# Mutating an antibody Fv against a DUF4160 domain-containing protein

The target, a DUF4160 domain-containing protein from unclassified Acidobacteriota (residues unprefixed): MLERRYTLASGLPPFQQIVRGSLVTRYRRCGKPTCHCVNTEGHGPAHYLVVTLKPGKTEQIFLSEEMLPVVRRYLENYSRWWGALEKVSEVNRRLLRMRVAGLAEEAPASKSGRPT

The starting Fv (heavy chain H:, light chain L:, each numbered sequentially): VH: EVQLQESGPSLVKPSQTLSLTCSVTGDFVKYQFWSWIRKFPGNKLEYMGYIDYNGNTYYHPSLKSRISITRDTSKNQHYLQLSSVTTEDTATYYCANSQGDYWGEGTLVTVSA VL: DIVLTQSPATLSVTPGDSVSLSCRASQSVYNALHWYQQKSHESPRLLIKYANERASGIPSRFSGSGSGTDFTLSINSVETEDFGMYFCQQDFKQAQTFGGGTKLEIK

In silico complex, binder last:
Amino acid sequence: MLERRYTLASGLPPFQQIVRGSLVTRYRRCGKPTCHCVNTEGHGPAHYLVVTLKPGKTEQIFLSEEMLPVVRRYLENYSRWWGALEKVSEVNRRLLRMRVAGLAEEAPASKSGRPT
Amino acid sequence: EVQLQESGPSLVKPSQTLSLTCSVTGDFVKYQFWSWIRKFPGNKLEYMGYIDYNGNTYYHPSLKSRISITRDTSKNQHYLQLSSVTTEDTATYYCANSQGDYWGEGTLVTVSA
Amino acid sequence: DIVLTQSPATLSVTPGDSVSLSCRASQSVYNALHWYQQKSHESPRLLIKYANERASGIPSRFSGSGSGTDFTLSINSVETEDFGMYFCQQDFKQAQTFGGGTKLEIK
Repeated sequence: MLERRYTLASGLPPFQQIVRGSLVTRYRRCGKPTCHCVNTEGHGPAHYLVVTLKPGKTEQIFLSEEMLPVVRRYLENYSRWWGALEKVSEVNRRLLRMRVAGLAEEAPASKSGRPT
Repeated sequence: EVQLQESGPSLVKPSQTLSLTCSVTGDFVKYQFWSWIRKFPGNKLEYMGYIDYNGNTYYHPSLKSRISITRDTSKNQHYLQLSSVTTEDTATYYCANSQGDYWGEGTLVTVSA
Repeated sequence: DIVLTQSPATLSVTPGDSVSLSCRASQSVYNALHWYQQKSHESPRLLIKYANERASGIPSRFSGSGSGTDFTLSINSVETEDFGMYFCQQDFKQAQTFGGGTKLEIK
């Protein structure tokens, strides 16, 4: 169990390279009646990082094509962090159950001490 | 350890919908990006698309009108549907995490009359 | 779509040889180029990510190099378990693509 927590933590990407959100691709129309985009998907793809910060508040960040793979890596890194935190929490809940069971079997004397 | 397993029919008739399930253990479907990839006869690999942890999808443009990737986070599964199949869709289908470090065993799907 | 051209299509070697496999992209993918191994009856296995980063658990005899359009996978002293197919993959664009593969076979 302890080895799994170390393995999970040691495999995490740098915290500077994580971001939450979704990649969104949009096509826009220029509004000109003679433009070819009237009869197509619109002008070329525009890519955004979209983040819901709270209900009714969304942040959008325009992404150049060069930034798209960088941000995709950051989104996947966030996913790896999220999964690792959930797995570590699961291990710690198991260990906590064992500690609670062990405390129930031990003498009632207090074990608390404040180290410095 | 993360394990992925594809399941579904091995034989599908032309014009039907191919439906596959990826079952995940050792990781959480809810918090990860998941991809589908297929391998044609002759060792040609094709990236099909992904679903992210918000439920948003990306589909390869060549498949966009026919493909659907969905998930059920309570069952820890994600799914591929490919409609209007032809013999050209005969392939081994893999699920994988989008980083590519965990893959299912693959399942051969034959499209034949 | 970004076309990845792998060469040679087949490479016949004796265990102990050192080899290089080539992947060329039709446009720059920067470092968003990854290498996979696939042996008979097995799933793809990630070897190298982002051109030169070995994936977890991959032996040091595997190394990657290159950037932009020209990439190389090197295997120093091929072992018998290394025979199989090798694919490059780009994810610079969301429309990800794979190369056609190089078969590494015993001479």

Every structure and outcome here comes from computation, not from measurement.

## H:Gln32→Leu / L:Phe92→His

With H:Gln32→Leu / L:Phe92→His, the binder likely ranks below the starting Fv in predicted binding, so the start remains the template, our best design so far. H:Gln32 hydrogen-bonds to Ser79, which a leucine side chain cannot do, and L:Phe92 rests against Glu66 and Pro69. The mutant cannot be placed reliably on the target, and either mutation could be responsible.

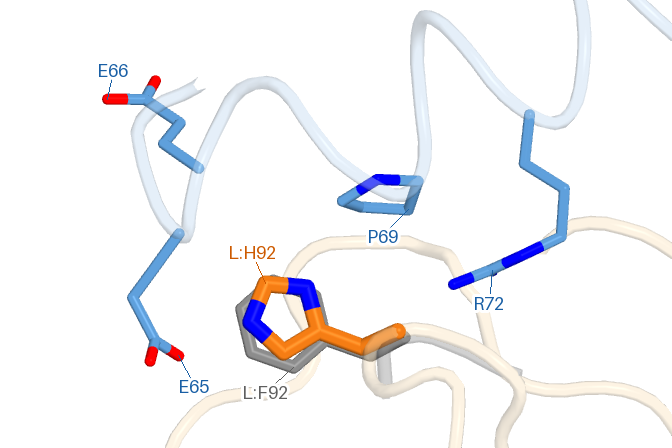
L:Phe92→His with Glu65, Glu66, Pro69 and Arg72, showing the old side chain in gray, the new in orange and target residues in blue. The close-ups each come from a single predicted structure, whose polar contacts are dashed; some don't hold up in repeat predictions, and the text doesn't count them.

## H:Asn56→Glu / L:Tyr50→Lys

With H:Asn56→Glu / L:Tyr50→Lys in place, the binder is predicted to underperform the template badly. H:Asn56 hydrogen-bonds to Ser22, while L:Tyr50 lies against Arg73. A lysine there could repel the arginine, but with paired mutations and no trustworthy pose, that is only an inference.

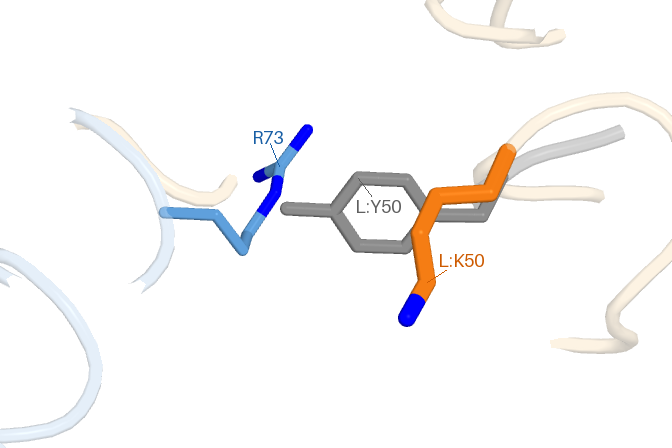
L:Tyr50→Lys beside Arg73.

## H:Gly100→Arg

Once H:Gly100→Arg is made, the predicted interaction is strengthened, and this design becomes the template. Neither residue at this CDR-H3 position holds a persistent target contact. Elsewhere, L:Tyr50 gains a hydrogen bond to Glu76 and L:Asp91 settles against Arg72, so the benefit may be indirect.

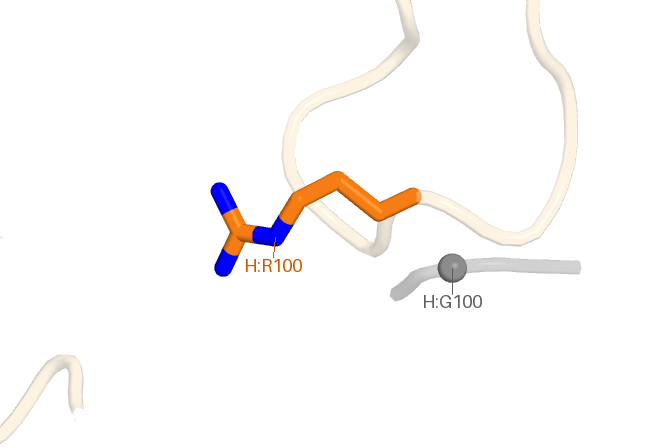
H:Gly100→Arg, with no target residue near enough to draw.

## L:Phe92→Asp

With L:Phe92→Asp, the binder likely ranks far below the template in predicted binding. The template's CDR-L3 ring covers Glu65, Leu68 and Pro69 on a target helix, whereas the mutant finds no convincing pose. Aspartate probably sacrifices that nonpolar packing while bringing a negative charge toward Glu65.

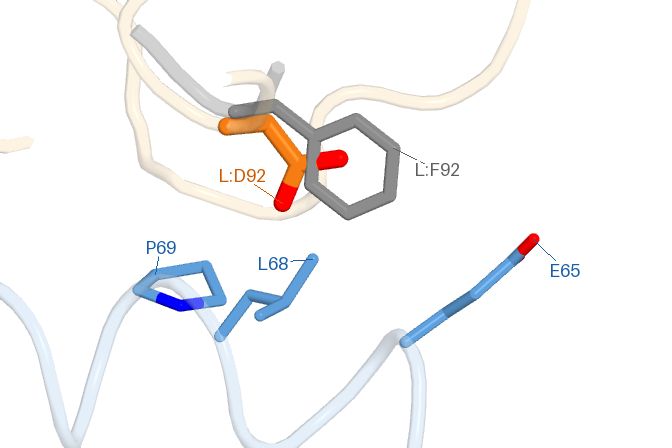
L:Phe92→Asp laid onto the template's pose, with Glu65, Leu68 and Pro69.

## H:Phe28→Gln / H:Tyr58→Phe

With H:Phe28→Gln / H:Tyr58→Phe in place, the modelled binder appears to match the template, which stays. Glutamine gives up the ring's packing on Glu86 and Lys87, and neighbouring H:Asp27 loses its salt bridge to Lys87. Position H:58 has no lasting contact either way. This edge of CDR-H1 seems to contribute little.

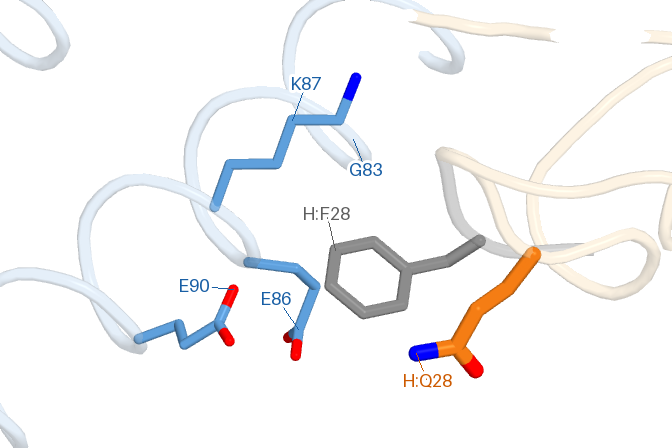
H:Phe28→Gln with Gly83, Glu86, Lys87 and Glu90.

## H:Phe28→Tyr / L:Asn31→Asp

Once H:Phe28→Tyr / L:Asn31→Asp is made, the predicted interaction is essentially preserved, and the template stands. Tyrosine still meets Glu86 and trades packing on Lys87 for a hydrogen bond to Glu90. L:Asn31 only grazes Pro69 and Arg73, and aspartate lets them go. Gains and losses elsewhere may roughly cancel.

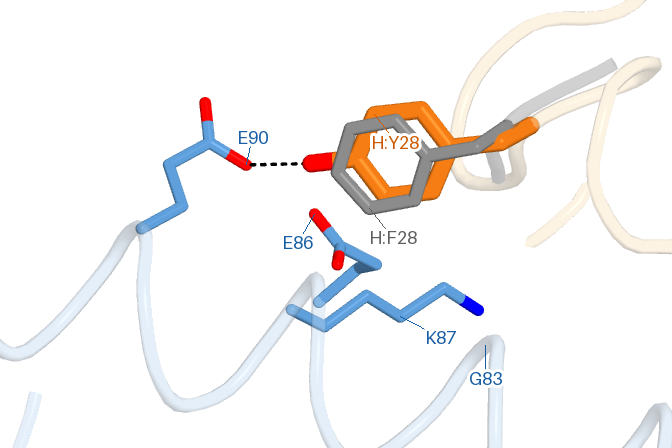
H:Phe28→Tyr with Gly83, Glu86, Lys87 and Glu90.

## H:Asp52→Thr / L:Tyr50→Glu

With H:Asp52→Thr / L:Tyr50→Glu, the binder is expected to rank far below the template. H:Asp52 hydrogen-bonds to Ser22, and L:Tyr50 lies on Arg73 while bonding to Glu76. Glutamate might suit Arg73, but it removes the ring and could repel Glu76. The mutant has no dependable pose, and the threonine may share the blame.

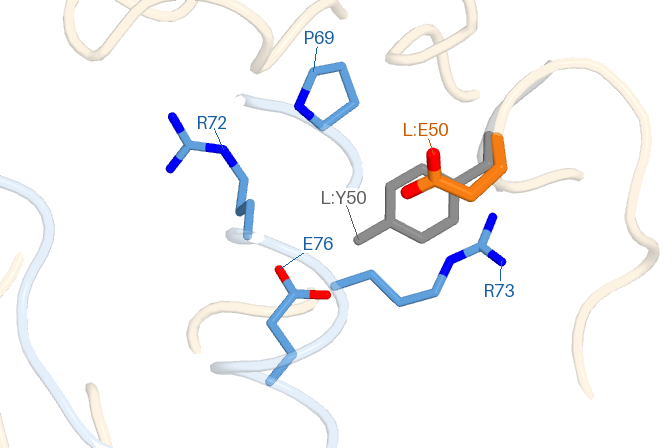
L:Tyr50→Glu laid onto the template's pose, with Pro69, Arg72, Arg73 and Glu76.

## H:Tyr31→Phe / L:Phe92→Tyr

With H:Tyr31→Phe / L:Phe92→Tyr in place, the modelled binder appears to underperform the template. H:Phe31 keeps the packing against Trp82 and Glu86. L:Tyr92 still covers Glu65, Leu68 and Pro69, and adds a hydrogen bond to Glu65. The contacts do not explain the drop.

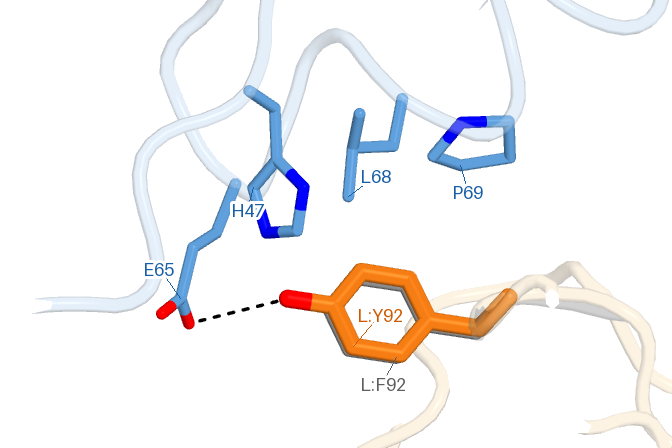
L:Phe92→Tyr with His47, Glu65, Leu68 and Pro69.

## L:Ala32→Ser / L:Tyr50→Phe

Once L:Ala32→Ser / L:Tyr50→Phe is made, the computed interaction stays about level, and we keep the template. Serine only brushes Pro69, where alanine sits snugly. L:Phe50 loses the hydrogen bond to Glu76 but stays against Arg73. Set beside the lysine and glutamate designs, this suggests that the ring matters more than its hydroxyl.

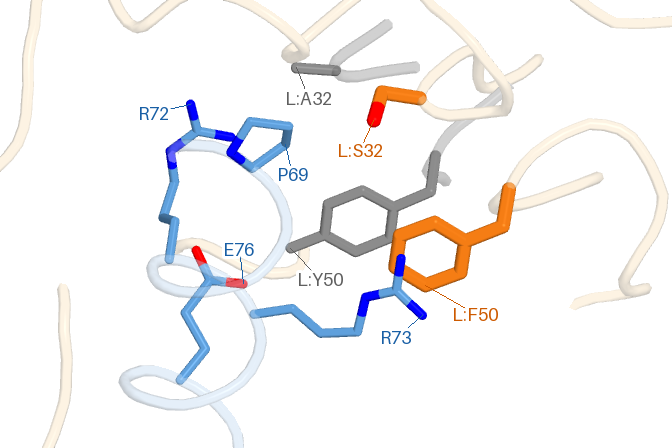
L:Ala32→Ser / L:Tyr50→Phe with Pro69, Arg72, Arg73 and Glu76.

## L:Asp91→Asn / L:Lys93→Leu

With L:Asp91→Asn / L:Lys93→Leu, the binder likely ranks above the template in predicted binding, and both mutations carry forward. L:Asp91 holds a negative charge close to Glu76; asparagine removes it while keeping the backbone hydrogen bond to Arg72. Glu76 now forms a salt bridge with H:Arg100. Position L:93 only skims Arg72 before and after, though leucine takes away a positive charge there. Relief of repulsion is plausible, but neither mutation is tested alone.

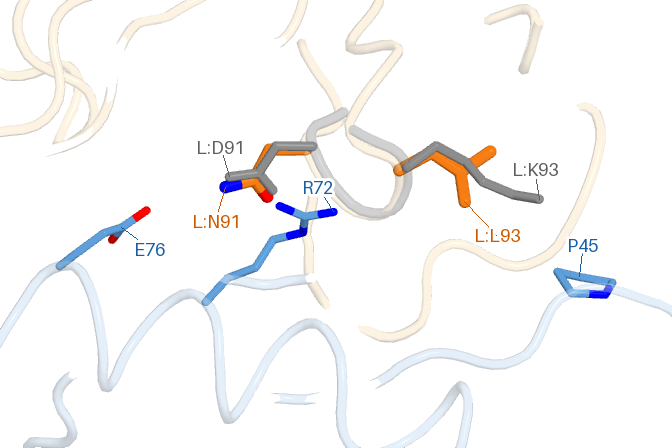
L:Asp91→Asn / L:Lys93→Leu with Pro45, Arg72 and Glu76.

## H:Gln99→Asn / L:Glu53→Tyr

With H:Gln99→Asn / L:Glu53→Tyr in place, the binder is predicted to underperform the template. H:Gln99 bonds to the Glu76 backbone and leans on Arg80, whereas the shorter asparagine merely rests against Glu76. Tyrosine at L:53 forfeits the salt bridge to Arg73 with no stable contact in return. Either loss could account for the decline.

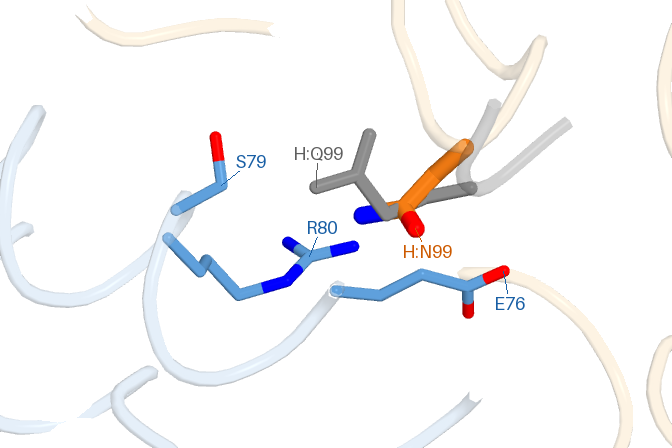
H:Gln99→Asn with Glu76, Ser79 and Arg80.

## H:Phe28→Asn / H:Tyr53→Leu

Once H:Phe28→Asn / H:Tyr53→Leu is made, the predicted interaction is severely undermined, and no credible pose emerges. In the template, H:Tyr53 of CDR-H2 nestles among Arg20, Tyr78 and Trp82 and bonds to the Gly21 backbone, spanning a loop and a helix. Because the glutamine design tolerates losing the packing of H:Phe28 on Glu86 and Lys87, I suspect the leucine, which lacks both ring and hydroxyl.

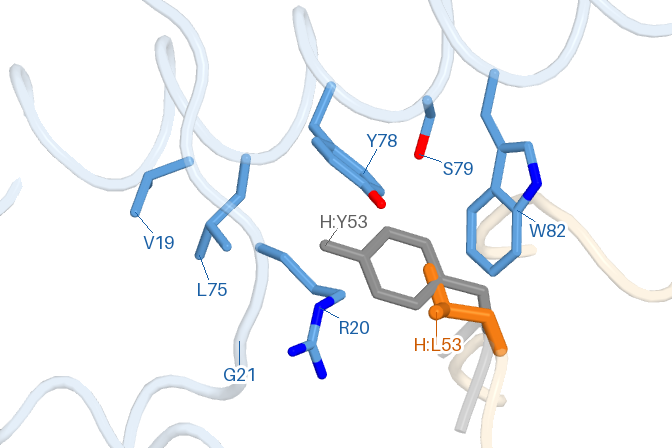
H:Tyr53→Leu laid onto the template's pose, with neighbours including Arg20, Gly21, Tyr78 and Trp82.

## H:Tyr31→Thr / L:Gln94→Asn

With H:Tyr31→Thr / L:Gln94→Asn, the binder is expected to rank above the template, and replaces it. Threonine keeps the backbone hydrogen bond to Ser79 and the packing on Trp82, but touches Gly83 instead of Glu86. H:Lys30 now pairs with Glu86, perhaps using room the ring vacates. Meanwhile L:Asn94 turns glutamine's glancing contacts into hydrogen bonds with Arg72 and the Leu23 backbone. Either site, or both, may supply the gain.

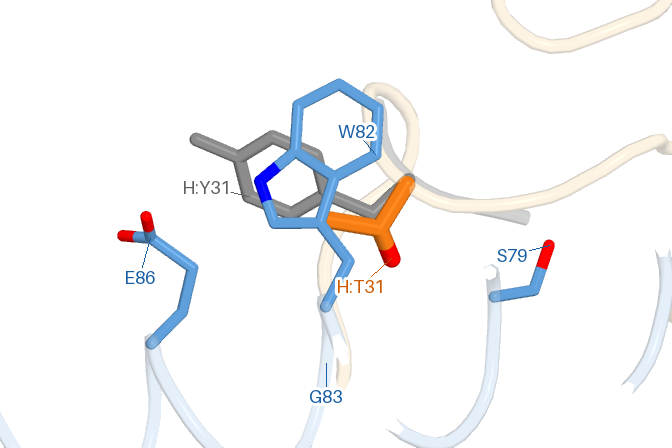
H:Tyr31→Thr with Ser79, Trp82, Gly83 and Glu86.

## H:Asp27→Glu

With H:Asp27→Glu in place, the modelled binder appears to match the template, so aspartate stays. The longer side chain converts simple packing against Lys87 into a salt bridge. However, H:Arg100 loses its bridge to Glu76, which may offset the gain.

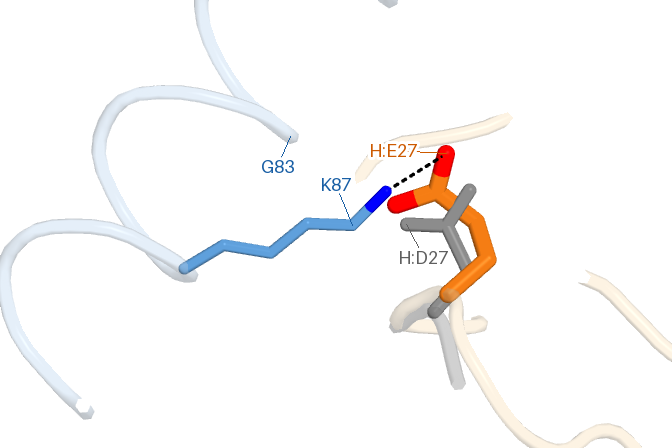
H:Asp27→Glu with Gly83 and Lys87.

## H:Lys30→Arg

Once H:Lys30→Arg is made, the predicted interaction is preserved much as in the template, which we retain. Arginine keeps the salt bridge to Glu86 without lysine's packing on Trp82 and Glu86. Either positive side chain seems to serve.

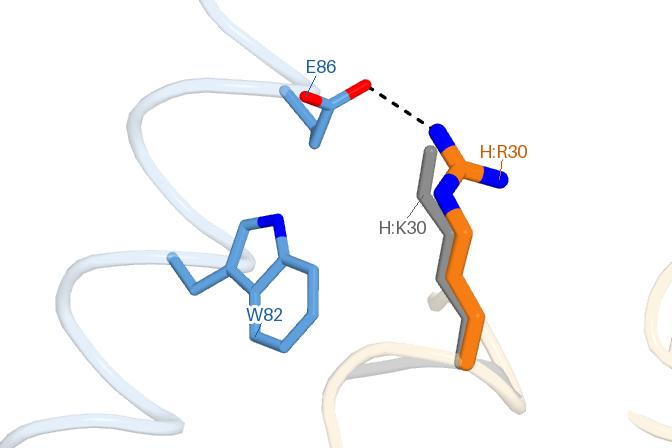
H:Lys30→Arg with Trp82 and Glu86.

## H:Lys30→Arg / H:Asn54→Asp

With H:Lys30→Arg / H:Asn54→Asp, the binder likely ranks alongside the template in predicted binding, and neither mutation is kept. Arginine again pairs with Glu86. H:Asp54 exchanges hydrogen bonds to Ser22 and the Gly21 backbone for a salt bridge with Arg20, apparently an even trade.

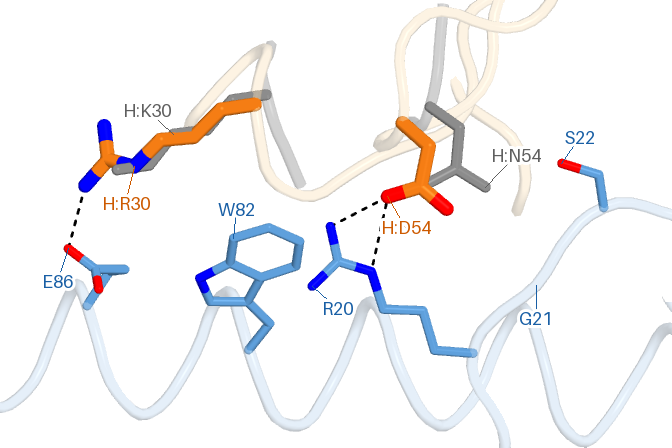
H:Lys30→Arg / H:Asn54→Asp with Arg20, Gly21, Ser22, Trp82 and Glu86.

## H:Asn54→Asp / L:Phe92→Tyr

With H:Asn54→Asp / L:Phe92→Tyr in place, the binder is predicted to match the template without displacing it. H:Asp54 makes the same switch to Arg20. L:Tyr92 retains the ring's packing and the backbone bond to Arg72, and adds a hydrogen bond to the Glu65 backbone. Tyrosine looks tolerable here, though neither design containing it improves on its template.

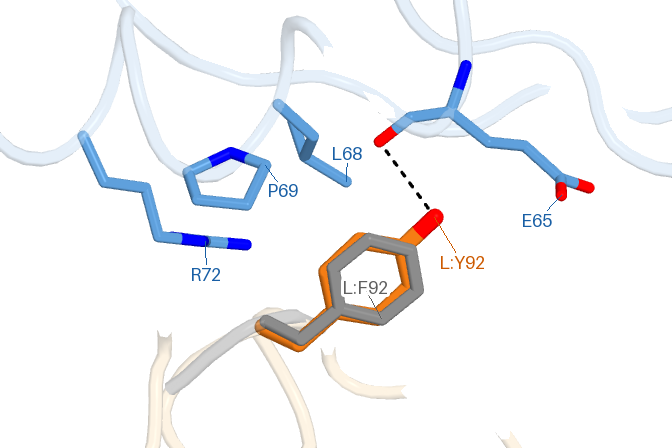
L:Phe92→Tyr with Glu65, Leu68, Pro69 and Arg72.

## The final design and what the target favors

The best design carries H:Tyr31→Thr / H:Gly100→Arg / L:Asp91→Asn / L:Lys93→Leu / L:Gln94→Asn. It is predicted to bind far better than the start, with moderate confidence in the modelled interface.

Its sequence: VH: EVQLQESGPSLVKPSQTLSLTCSVTGDFVKTQFWSWIRKFPGNKLEYMGYIDYNGNTYYHPSLKSRISITRDTSKNQHYLQLSSVTTEDTATYYCANSQRDYWGEGTLVTVSA VL: DIVLTQSPATLSVTPGDSVSLSCRASQSVYNALHWYQQKSHESPRLLIKYANERASGIPSRFSGSGSGTDFTLSINSVETEDFGMYFCQQNFLNAQTFGGGTKLEIK

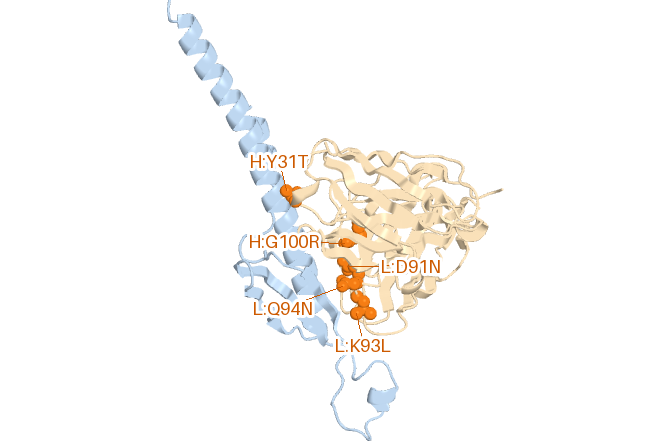
The final complex, with the target pale blue, the binder pale orange and side chains that differ from the start as orange spheres.

The predictions favor aromatic rings at L:92 against Glu65, Leu68 and Pro69, at L:50 against Arg73, and at H:53 among Arg20, Tyr78 and Trp82. Only L:92 is tested alone; the other preferences are inferred from paired mutations.

Around Glu76 and Arg72, they favor arginine at H:100 and the uncharged pair L:Asn91 and L:Leu93. They also favor the compact polar pair H:Thr31 and L:Asn94, with either lysine or arginine at H:30 facing Glu86. Polar residues at H:52, H:54 and H:56 meet Ser22, while L:Glu53 and H:Asp101 complement Arg73 and Arg80. Positions H:27, H:28 and H:54 tolerate some variation.

The predictions argue against aspartate at L:92 and, less directly, against a charge at L:50, leucine at H:53, or shortening H:Gln99 while removing the L:Glu53 salt bridge. An added hydrogen bond or salt bridge does not by itself promise better predicted binding, so weigh it against what the rest of the interface loses.